Side-chain substitutions in an antibody Fv against bis(5'-nucleosyl)-tetraphosphatase

The target is bis(5'-nucleosyl)-tetraphosphatase [asymmetrical] from Cyanophyceae.

Target sequence: MLTDAAYGVIPILPLPPAQGSHLYLLIQHQKGHWAFPKGHKDEGESDLAAAQRELREETGLTDYQLLTLPGQPGPLTLQEAYTFIDPEGNAVAKTVTYYVALLPPQFPPPELQVQPEEVAAYRWCSYPEALEQISFEESRQLLRRCQAHLEQLWKLEKT

Starting Fv, with each chain numbered sequentially: VH: QVQLVQSGAEVKKPGSSVKVSCKASGYKIEQYLTSWVRQAPGQGLEYLGIILLKYNVVNYNEKFKGRVTITADKSTSTAYMELSSLRSEDTAVYYCARDNFGPKDPEDQTMVWGQGTMVTVSS VL: DVVMTQSPLSLPVTLGQPASISCRSSQSLVDIFGITWFYWFQQRPGQSPRRLIYEASNRDSGVPDRFSGSGSGTDFTLKISRVEAEDVGVYYCMQMLHSPATFGQGTKLEIK

Predicted starting complex, target first:
């Protein structure tokens, strides 16, 4: 079985906290599917460096803080994993590791300079809209886990 | 150029409903957050809720949840606030406002307010 | 709900003199980015409110430079360096970090 690993970022734009909402950024790949920004490592690159470089290249976003959880040693990561058969008949085990980026609150949301060779469109989505828009179930489950972490953090802030 | 014009004053009986309109000109109402705030006579300001139609966001102050409904119609560029089961303490001036939470860019437009709509609840 | 407490509630001032209004929040208003979700509003007699200060210290567009805001965390101050006749009205502080957004009770500024 062959392996393949990619790295990405879930970008989140908080609405003003008194509104209790935030927006997720989704991009449409030139092949038509909607997902979070991601890509492969360059030689010698760390996982995080690859994720941040792919975010910058595909969306232009550079101003953010990585989400951390209380009691955890580093940035939150969320992983999706699946297998597929490539065009040559090989079984491939694919993983994608995502970091979570909180953008500074801004309204209206920032205009992005997307990379037109890879990105056909982008959309700022509420959580329910992002669940509908994401093309793959594995990524949808990953989004649900991300949202659960945010909701837990909101509960801690209220105390 | 940017302007919010609200519907006229209303006198209502207790237990009835009121729907206040807020028509935007000079911008696309669906692309900005519209806030609703009220002010009882001689009193301070009280937050009701918001709508951001582009992202299907509507949030209410919990005090009013169940009685307040905030909507918007992009084809007429108009936001609405409806308050049901009216009581005498709902007598107030109701304001709509376009909010940006403070400009990120110095050239961003300021917060814009409607002129207010007096709603009087009286038997 | 977060309580916003203004002081004083009534502020008579001589024209040309400075004025200062305090506001205290029952909770910190600073988020994880260091952004302070605190605002000052002015309401002249018979008019709609007007935002003066956003994020504790930034003047909104068109607000004269005699208005300044300061403070962080829970304690905030609005200063008017030289009060003019058009400054008469009620001043409100507001927080927008904690749901629901809440206002202070208001400070009525009058010329004596």
């Amino acid at each position: 079985m062959l392996t393949d690993a990619a790295y990405g970022v879930i970008p989140i734009l908080p609405l003003p906290p008194a509104q209790g909402s935030h927006l997720y950024l989704l991009i449409q790949h030139q092949k038509g599917h909607w997902a979070f920004p991601k890509g492969h490592k360059d030689e010698g690159e760390s996982d995080l460096a690859a994720a941040q470089r792919e975010l910058r290249e595909e969306t232009g976003l550079t101003d953010y803080q990585l989400l951390t959880l209380p009691g955890q040693p580093g940035p939150l990561t969320l992983q999706e994993a699946y297998t597929f058969i490539d065009p040559e008949g090989n079984a491939v085990a694919k993983t994608v590791t995502y970091y979570v980026a909180l953008l500074p609150p801004q309204f209206p949301p920032p205009e992005l300079q997307v990379q037109p060779e890879e990105v056909a469109a982008y959309r700022w989505c509420s959580y329910p809209e992002a669940l509908e828009q994401i093309s793959f179930e594995e990524s949808r489950q990953l989004l649900r886990r991300c949202q659960a972490h945010l909701e837990q953090l909101w509960k801690l802030e209220k105390t | 150029q940017v302007q919010l014009v609200q519907s006229g004053a209303e006198v209502k009986k207790p237990g009835s409903s009121v729907k206040v309109s807020c028509k935007a000109s000079g911008y696309k109402i669906e692309q900005y957050l519209t806030s609703w705030v009220r002010q009882a006579p001689g009193q301070g300001l009280e937050y009701l809720g918001i709508i951001l139609l582009k992202y299907n966001v509507v949030n209410y102050n919990e005090k009013f949840k169940g009685r307040v409904t905030i909507t918007a119609d992009k084809s007429t560029s108009t936001a609405y606030m409806e308050l049901s089961s009216l009581r005498s303490e709902d007598t107030a001036v109701y304001y709509c406002a376009r909010d940006n939470f403070g400009p990120k860019d110095p050239e961003d437009q300021t917060m814009v307010w409607g002129q207010g709509t007096m709603v009087t609840v009286s038997s | 709900d977060v309580v916003m407490t203004q002081s004083p509630l009534s502020l008579p001032v001589t024209l040309g003199q400075p004025a200062s209004i305090s506001c205290r929040s029952s909770q910190s208003l600073v988020d994880i980015f260091g952004i302070t979700w605190f605002y000052w509003f002015q309401q002249r007699p018979g008019q709609s409110p007007r935002r003066l200060i956003y994020e504790a210290s930034n003047r909104d567009s068109g607000v004269p430079d005699r208005f300044s805001g300061s403070g962080s965390g829970t304690d905030f101050t609005l200063k008017i360096s030289r009060v003019e006749a058009e400054d008469v009205g009620v001043y409100y502080c507001m927080q927008m970090l904690h749901s629901p957004a809440t206002f202070g009770q208001g400070t009525k500024l009058e010329i004596k």

All structures and outcomes here come from comparing computed models of the complex, and none is measured.

Light-chain F33T renders the binder neither more nor less potent in the prediction. In CDR-L1, Phe33 spreads across target Gln65 and the stretch from Leu102 to Pro105, whereas threonine reaches only Leu102. The pose shifts, bringing heavy-chain Tyr32, Tyr47 and Tyr55 against target Pro108, Gln19 and Phe107, respectively. These new contacts may offset the missing ring. The starting design remains the current lead.

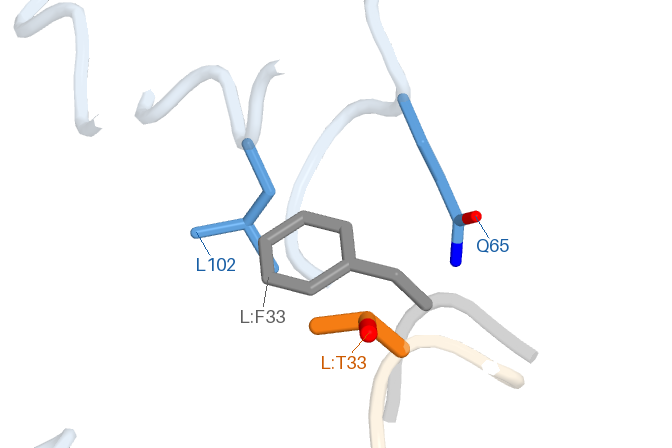
Light-chain F33T is shown with the old binder laid onto the new pose, the old side chain gray, the new one orange, and target Gln65 and Leu102 blue. These views use one predicted model apiece and draw its polar contacts as dashes; the text counts only contacts that most of the models share.

With light-chain W37N, predicted binding comes out weaker than for the current lead. This CDR-L1 tryptophan lies against target Pro16 and Pro105, while asparagine makes no lasting contact. Proline rings stack well on aromatic faces, which a short amide cannot supply. A new contact between light-chain Ile32 and target Leu102 apparently does not compensate, and the tryptophan stays.

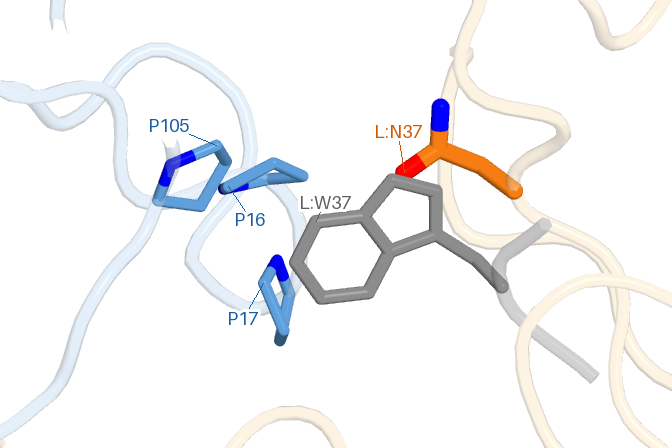
Light-chain W37N is shown beside target Pro16, Pro17 and Pro105.

The heavy-chain G102R mutant shows a computed gain in affinity. Glycine at this CDR-H3 position has no stable contact with the target, but arginine forms a hydrogen bond to the backbone of target Pro105. A long side chain tipped with donors suits an exposed carbonyl, which plausibly explains the gain. This mutant becomes the current lead.

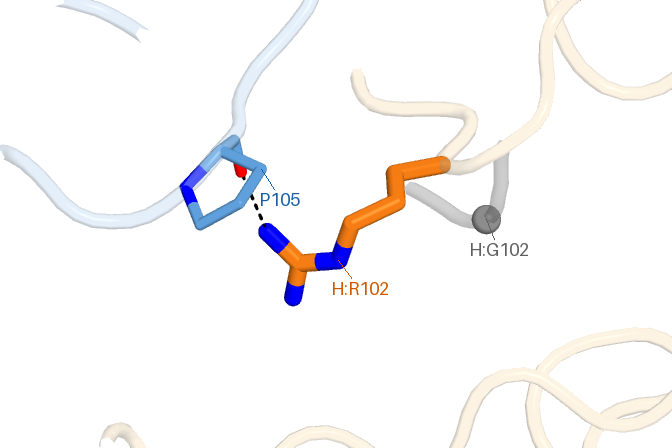
Heavy-chain G102R is shown with target Pro105.

Once light-chain L97V is made, the modelled interaction is about as strong as in the current lead. Leucine in CDR-L3 only grazes target Pro17 and Gln19, and valine similarly brushes Pro17 and Ala18. The pose moves, trading contacts elsewhere: light-chain Ile32, for example, loses a backbone hydrogen bond to target Gln65 but meets target Leu150 and Leu153. The exchanges seem to cancel, and leucine is kept.

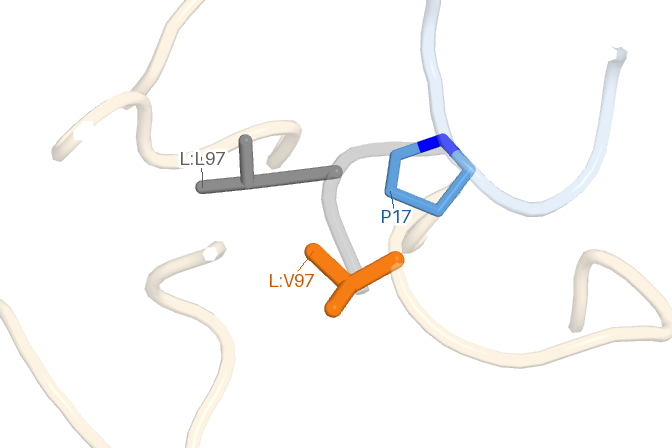
Light-chain L97V is shown near target Pro17.

As I read the prediction, heavy-chain Q31D is a large gain for binding. The local contacts do not explain it, since both glutamine and aspartate at this CDR-H1 position merely skim target Phe107. Elsewhere, heavy-chain Leu33 and Asn59 now meet target Pro16 and Pro17, respectively, and light-chain Gln27 hydrogen-bonds to the backbone of target Lys158. The benefit may therefore be indirect. The current lead now carries heavy-chain Q31D+G102R.

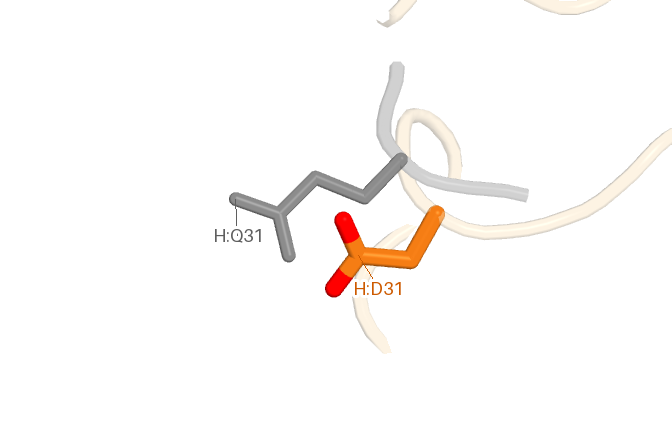
Heavy-chain Q31D is shown with no target residue close enough to draw.

Heavy-chain Y32R is predicted to render the binder less potent. The CDR-H1 tyrosine has only a glancing contact with target Phe107, and arginine finds no steady partner. Heavy-chain Asn59 also loses its hold on target Pro17 and Gly20, and light-chain Gln27 loses its bond to target Lys158. The tyrosine may help position the binding loops despite touching so little, and it is retained.

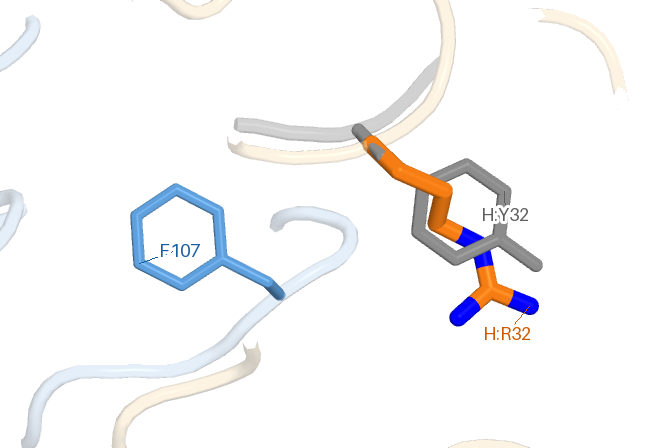
Heavy-chain Y32R is shown beside target Phe107.

With light-chain L97V, now made on heavy-chain Q31D+G102R, computed binding comes out far weaker. In this lead, light-chain Leu97 rests against target Gln19 and forms backbone-to-backbone hydrogen bonds with Ala18 and Gln19. Valine keeps only faint contact with target Pro17 and Ala18, and the pose shifts. The same substitution was neutral when leucine was scarcely engaged, so its cost here probably reflects the backbone pairing there is now to lose. The lead is unchanged.

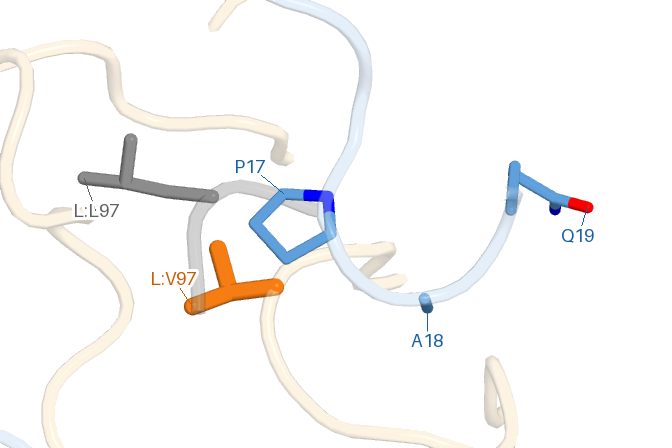
Light-chain L97V is shown with target Pro17, Ala18 and Gln19.

The heavy-chain N59H mutant registers a predicted loss in affinity. In CDR-H2, Asn59 touches target Pro17 and hydrogen-bonds to Ser21 and the backbone of Gly20. Histidine still lies against Pro17 and Gly20 but makes neither bond. Although imidazole can donate and accept hydrogen bonds, its geometry seems a poorer match for this loop than the small amide, so asparagine stays.

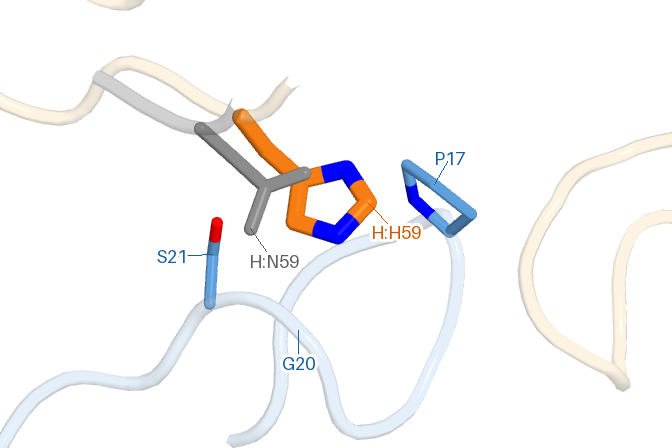
Heavy-chain N59H is shown with target Pro17, Gly20 and Ser21.

Once light-chain W37I is made, the modelled interaction is severely undermined. Tryptophan in the current lead spans target Pro16, Ala18 and Pro105, bridging separate loops, and isoleucine holds none of them. Hydrophobicity alone thus appears insufficient without the reach and flat face of the indole. The substitution is dropped.

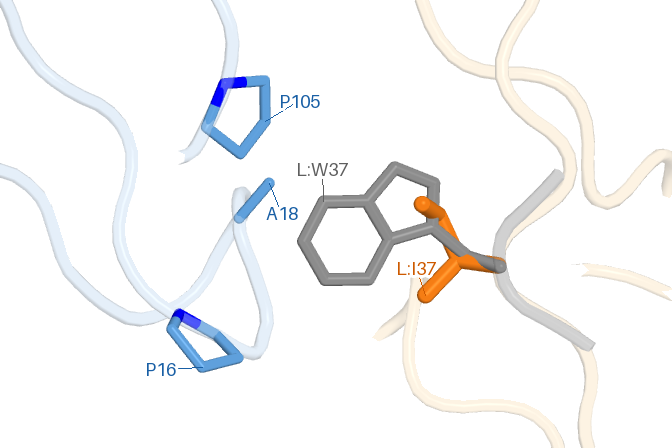
Light-chain W37I is shown with target Pro16, Ala18 and Pro105.

I read heavy-chain N59K as a large loss for predicted binding. Lysine leans on target Gln19 but gives up the contact with Pro17 and the hydrogen bonds to Gly20 and Ser21. Other contacts rearrange, with light-chain Gln27 releasing target Lys158. Together with the histidine result, this suggests that the site needs precisely placed polar atoms, which a long, flexible chain supplies poorly. Asparagine is kept.

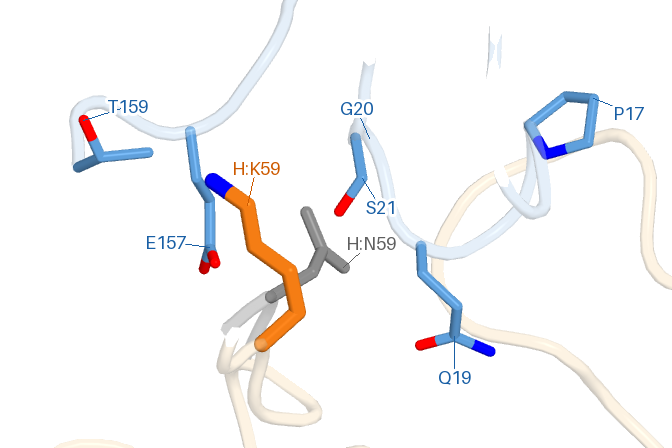
Heavy-chain N59K is shown among target Pro17, Gln19, Gly20, Ser21, Glu157 and Thr159.

Heavy-chain Y55R renders the binder far less potent in the model. The CDR-H2 tyrosine sits in a hydrophobic patch formed by target Leu23, Phe107, Pro109 and Trp124. Arginine keeps the Leu23 contact, hydrogen-bonds to the Trp124 backbone and forms a salt bridge with target Glu129. Those polar gains probably cannot repay the lost aromatic packing and the cost of stripping water from a charge. Neighboring heavy-chain Asn56 and Val57 also lose contacts, and the mutant is set aside.

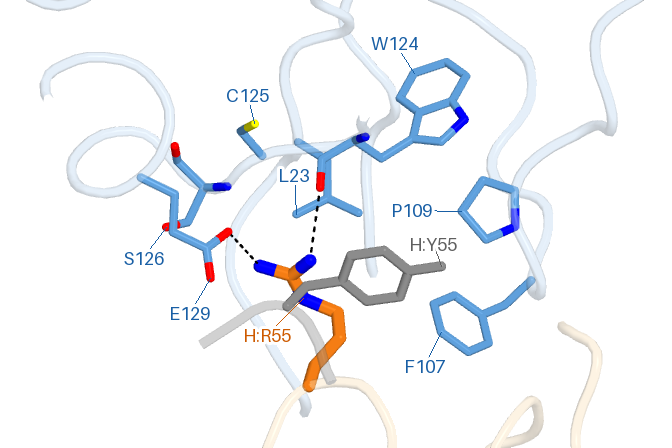
Heavy-chain Y55R is shown with target residues including Leu23, Phe107, Pro109, Trp124 and Glu129.

With light-chain W37V, predicted binding comes out much weaker than for the current lead. Valine loses the tryptophan's contacts with target Pro16, Ala18 and Pro105, presumably because it is too short. The disturbance extends to heavy-chain Val57 and Asn59, which lose contacts along the target loop from Leu15 to Gly20. Tryptophan remains in place.

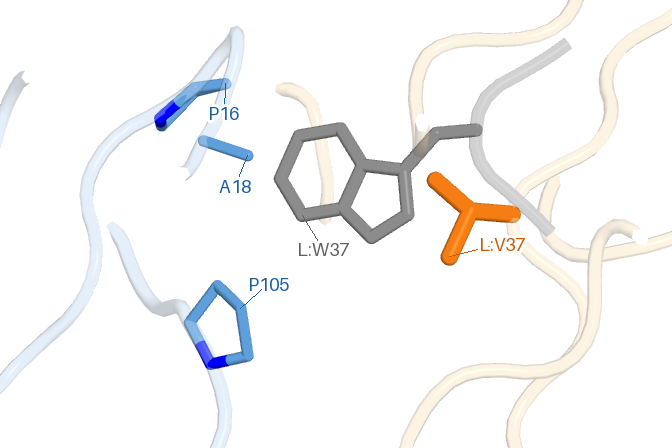
Light-chain W37V is shown beside target Pro16, Ala18 and Pro105.

The light-chain A56G mutant shows essentially no change in computed affinity. Neither alanine nor glycine at this CDR-L2 position makes a persistent contact with the target, so removing the methyl group probably takes nothing from the interface. The current lead keeps its alanine.

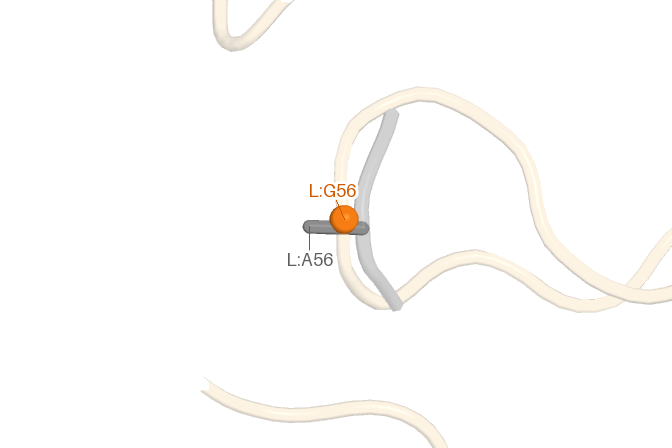
Light-chain A56G is shown with no target residue near enough to appear.

Once heavy-chain L33F is made, the predicted interaction is strengthened. Leucine at this CDR-H1 position contacts only target Pro16 in the current lead, while phenylalanine reaches Leu15, Pro16 and Phe107. The larger ring seems to fill the nonpolar space between these loops more fully. Heavy-chain Phe101 gives up its own contact with target Phe107, and light-chain Gln27 moves its hydrogen bond from the backbone of target Lys158 to that of Thr159. The current lead becomes heavy-chain Q31D+L33F+G102R.

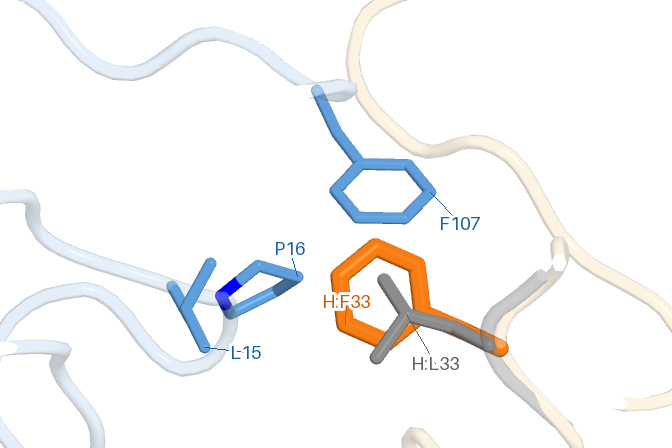
Heavy-chain L33F is shown with target Leu15, Pro16 and Phe107.

On this new lead, I take light-chain W37V to be a large loss for modelled binding. The contacts with target Pro16, Ala18 and Pro105 vanish again, and heavy-chain Asn59 lets go of target Pro17 and Gly20. Heavy-chain Phe33 also touches target Pro16, but it apparently cannot stand in for the tryptophan. The substitution is not carried forward.

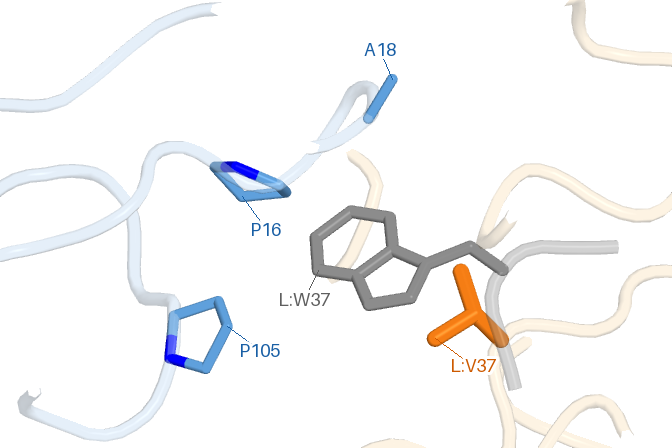
Light-chain W37V is shown near target Pro16, Ala18 and Pro105.

Heavy-chain F33I is expected to render the binder far less potent. Where phenylalanine presses against target Leu15, Pro16 and Phe107, isoleucine only brushes the latter pair, and heavy-chain Val57 and Asn59 lose contacts too. Both leucine and isoleucine fall short of phenylalanine here, which points to the ring's size and shape as the useful features. Phenylalanine is retained.

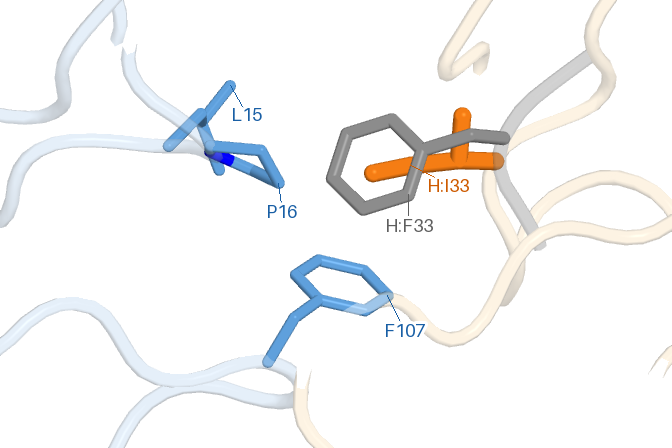
Heavy-chain F33I is shown beside target Leu15, Pro16 and Phe107.

With heavy-chain L52V, predicted binding comes out about equal to the current lead. Both side chains at this CDR-H2 position rest on target Phe107, so the smaller one seems sufficient. Light-chain Gln27 loses a packing contact with target Thr159 at no evident cost. The lead keeps leucine.

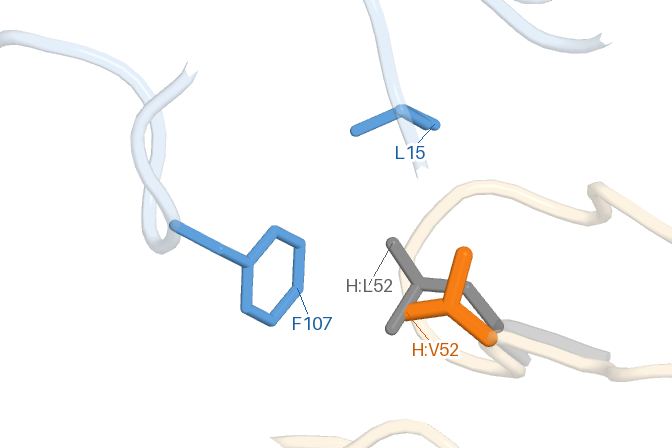
Heavy-chain L52V is shown with target Leu15 and Phe107.

The best design of the series is heavy-chain Q31D+L33F+G102R, with the light chain unchanged. It is predicted to bind far better than the start, and its interface is modelled with confidence.

Final sequence: VH: QVQLVQSGAEVKKPGSSVKVSCKASGYKIEDYFTSWVRQAPGQGLEYLGIILLKYNVVNYNEKFKGRVTITADKSTSTAYMELSSLRSEDTAVYYCARDNFRPKDPEDQTMVWGQGTMVTVSS VL: DVVMTQSPLSLPVTLGQPASISCRSSQSLVDIFGITWFYWFQQRPGQSPRRLIYEASNRDSGVPDRFSGSGSGTDFTLKISRVEAEDVGVYYCMQMLHSPATFGQGTKLEIK

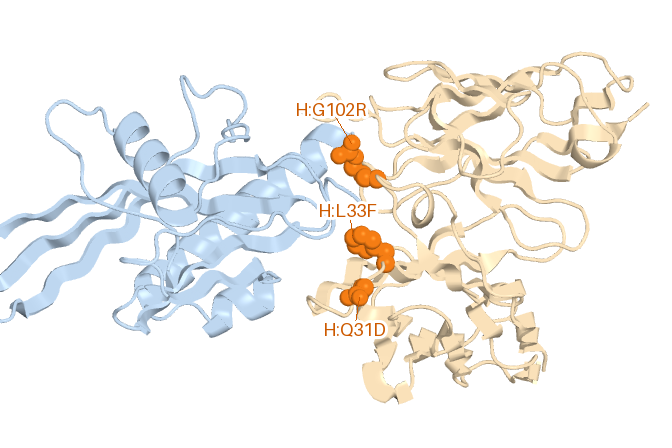
The final complex is shown with the target pale blue, the binder pale orange and the side chains that differ from the start as orange spheres.

Against this target, the predictions favor broad aromatic side chains on its proline-rich loops. Light-chain Trp37 bridges target Pro16, Ala18 and Pro105, heavy-chain Phe33 joins target Leu15 and Pro16 to Phe107, and heavy-chain Tyr55 covers the patch around target Pro109 and Trp124. The favored polar contacts largely involve the target backbone: heavy-chain Asn59 bonds to target Gly20, heavy-chain Arg102 to target Pro105, and the main chain of light-chain Leu97 to target Ala18 and Gln19. Aspartate is preferred to glutamine at heavy-chain position 31, though no direct contact accounts for it.

The models tolerate smaller residues at light-chain positions 33 and 56 and heavy-chain position 52, at least in the backgrounds tried. They disfavor smaller, nonaromatic residues at light-chain position 37 or heavy-chain position 33, arginine in place of heavy-chain Tyr32 or Tyr55, histidine or lysine in place of heavy-chain Asn59, and valine at light-chain position 97 once its backbone is paired with the target.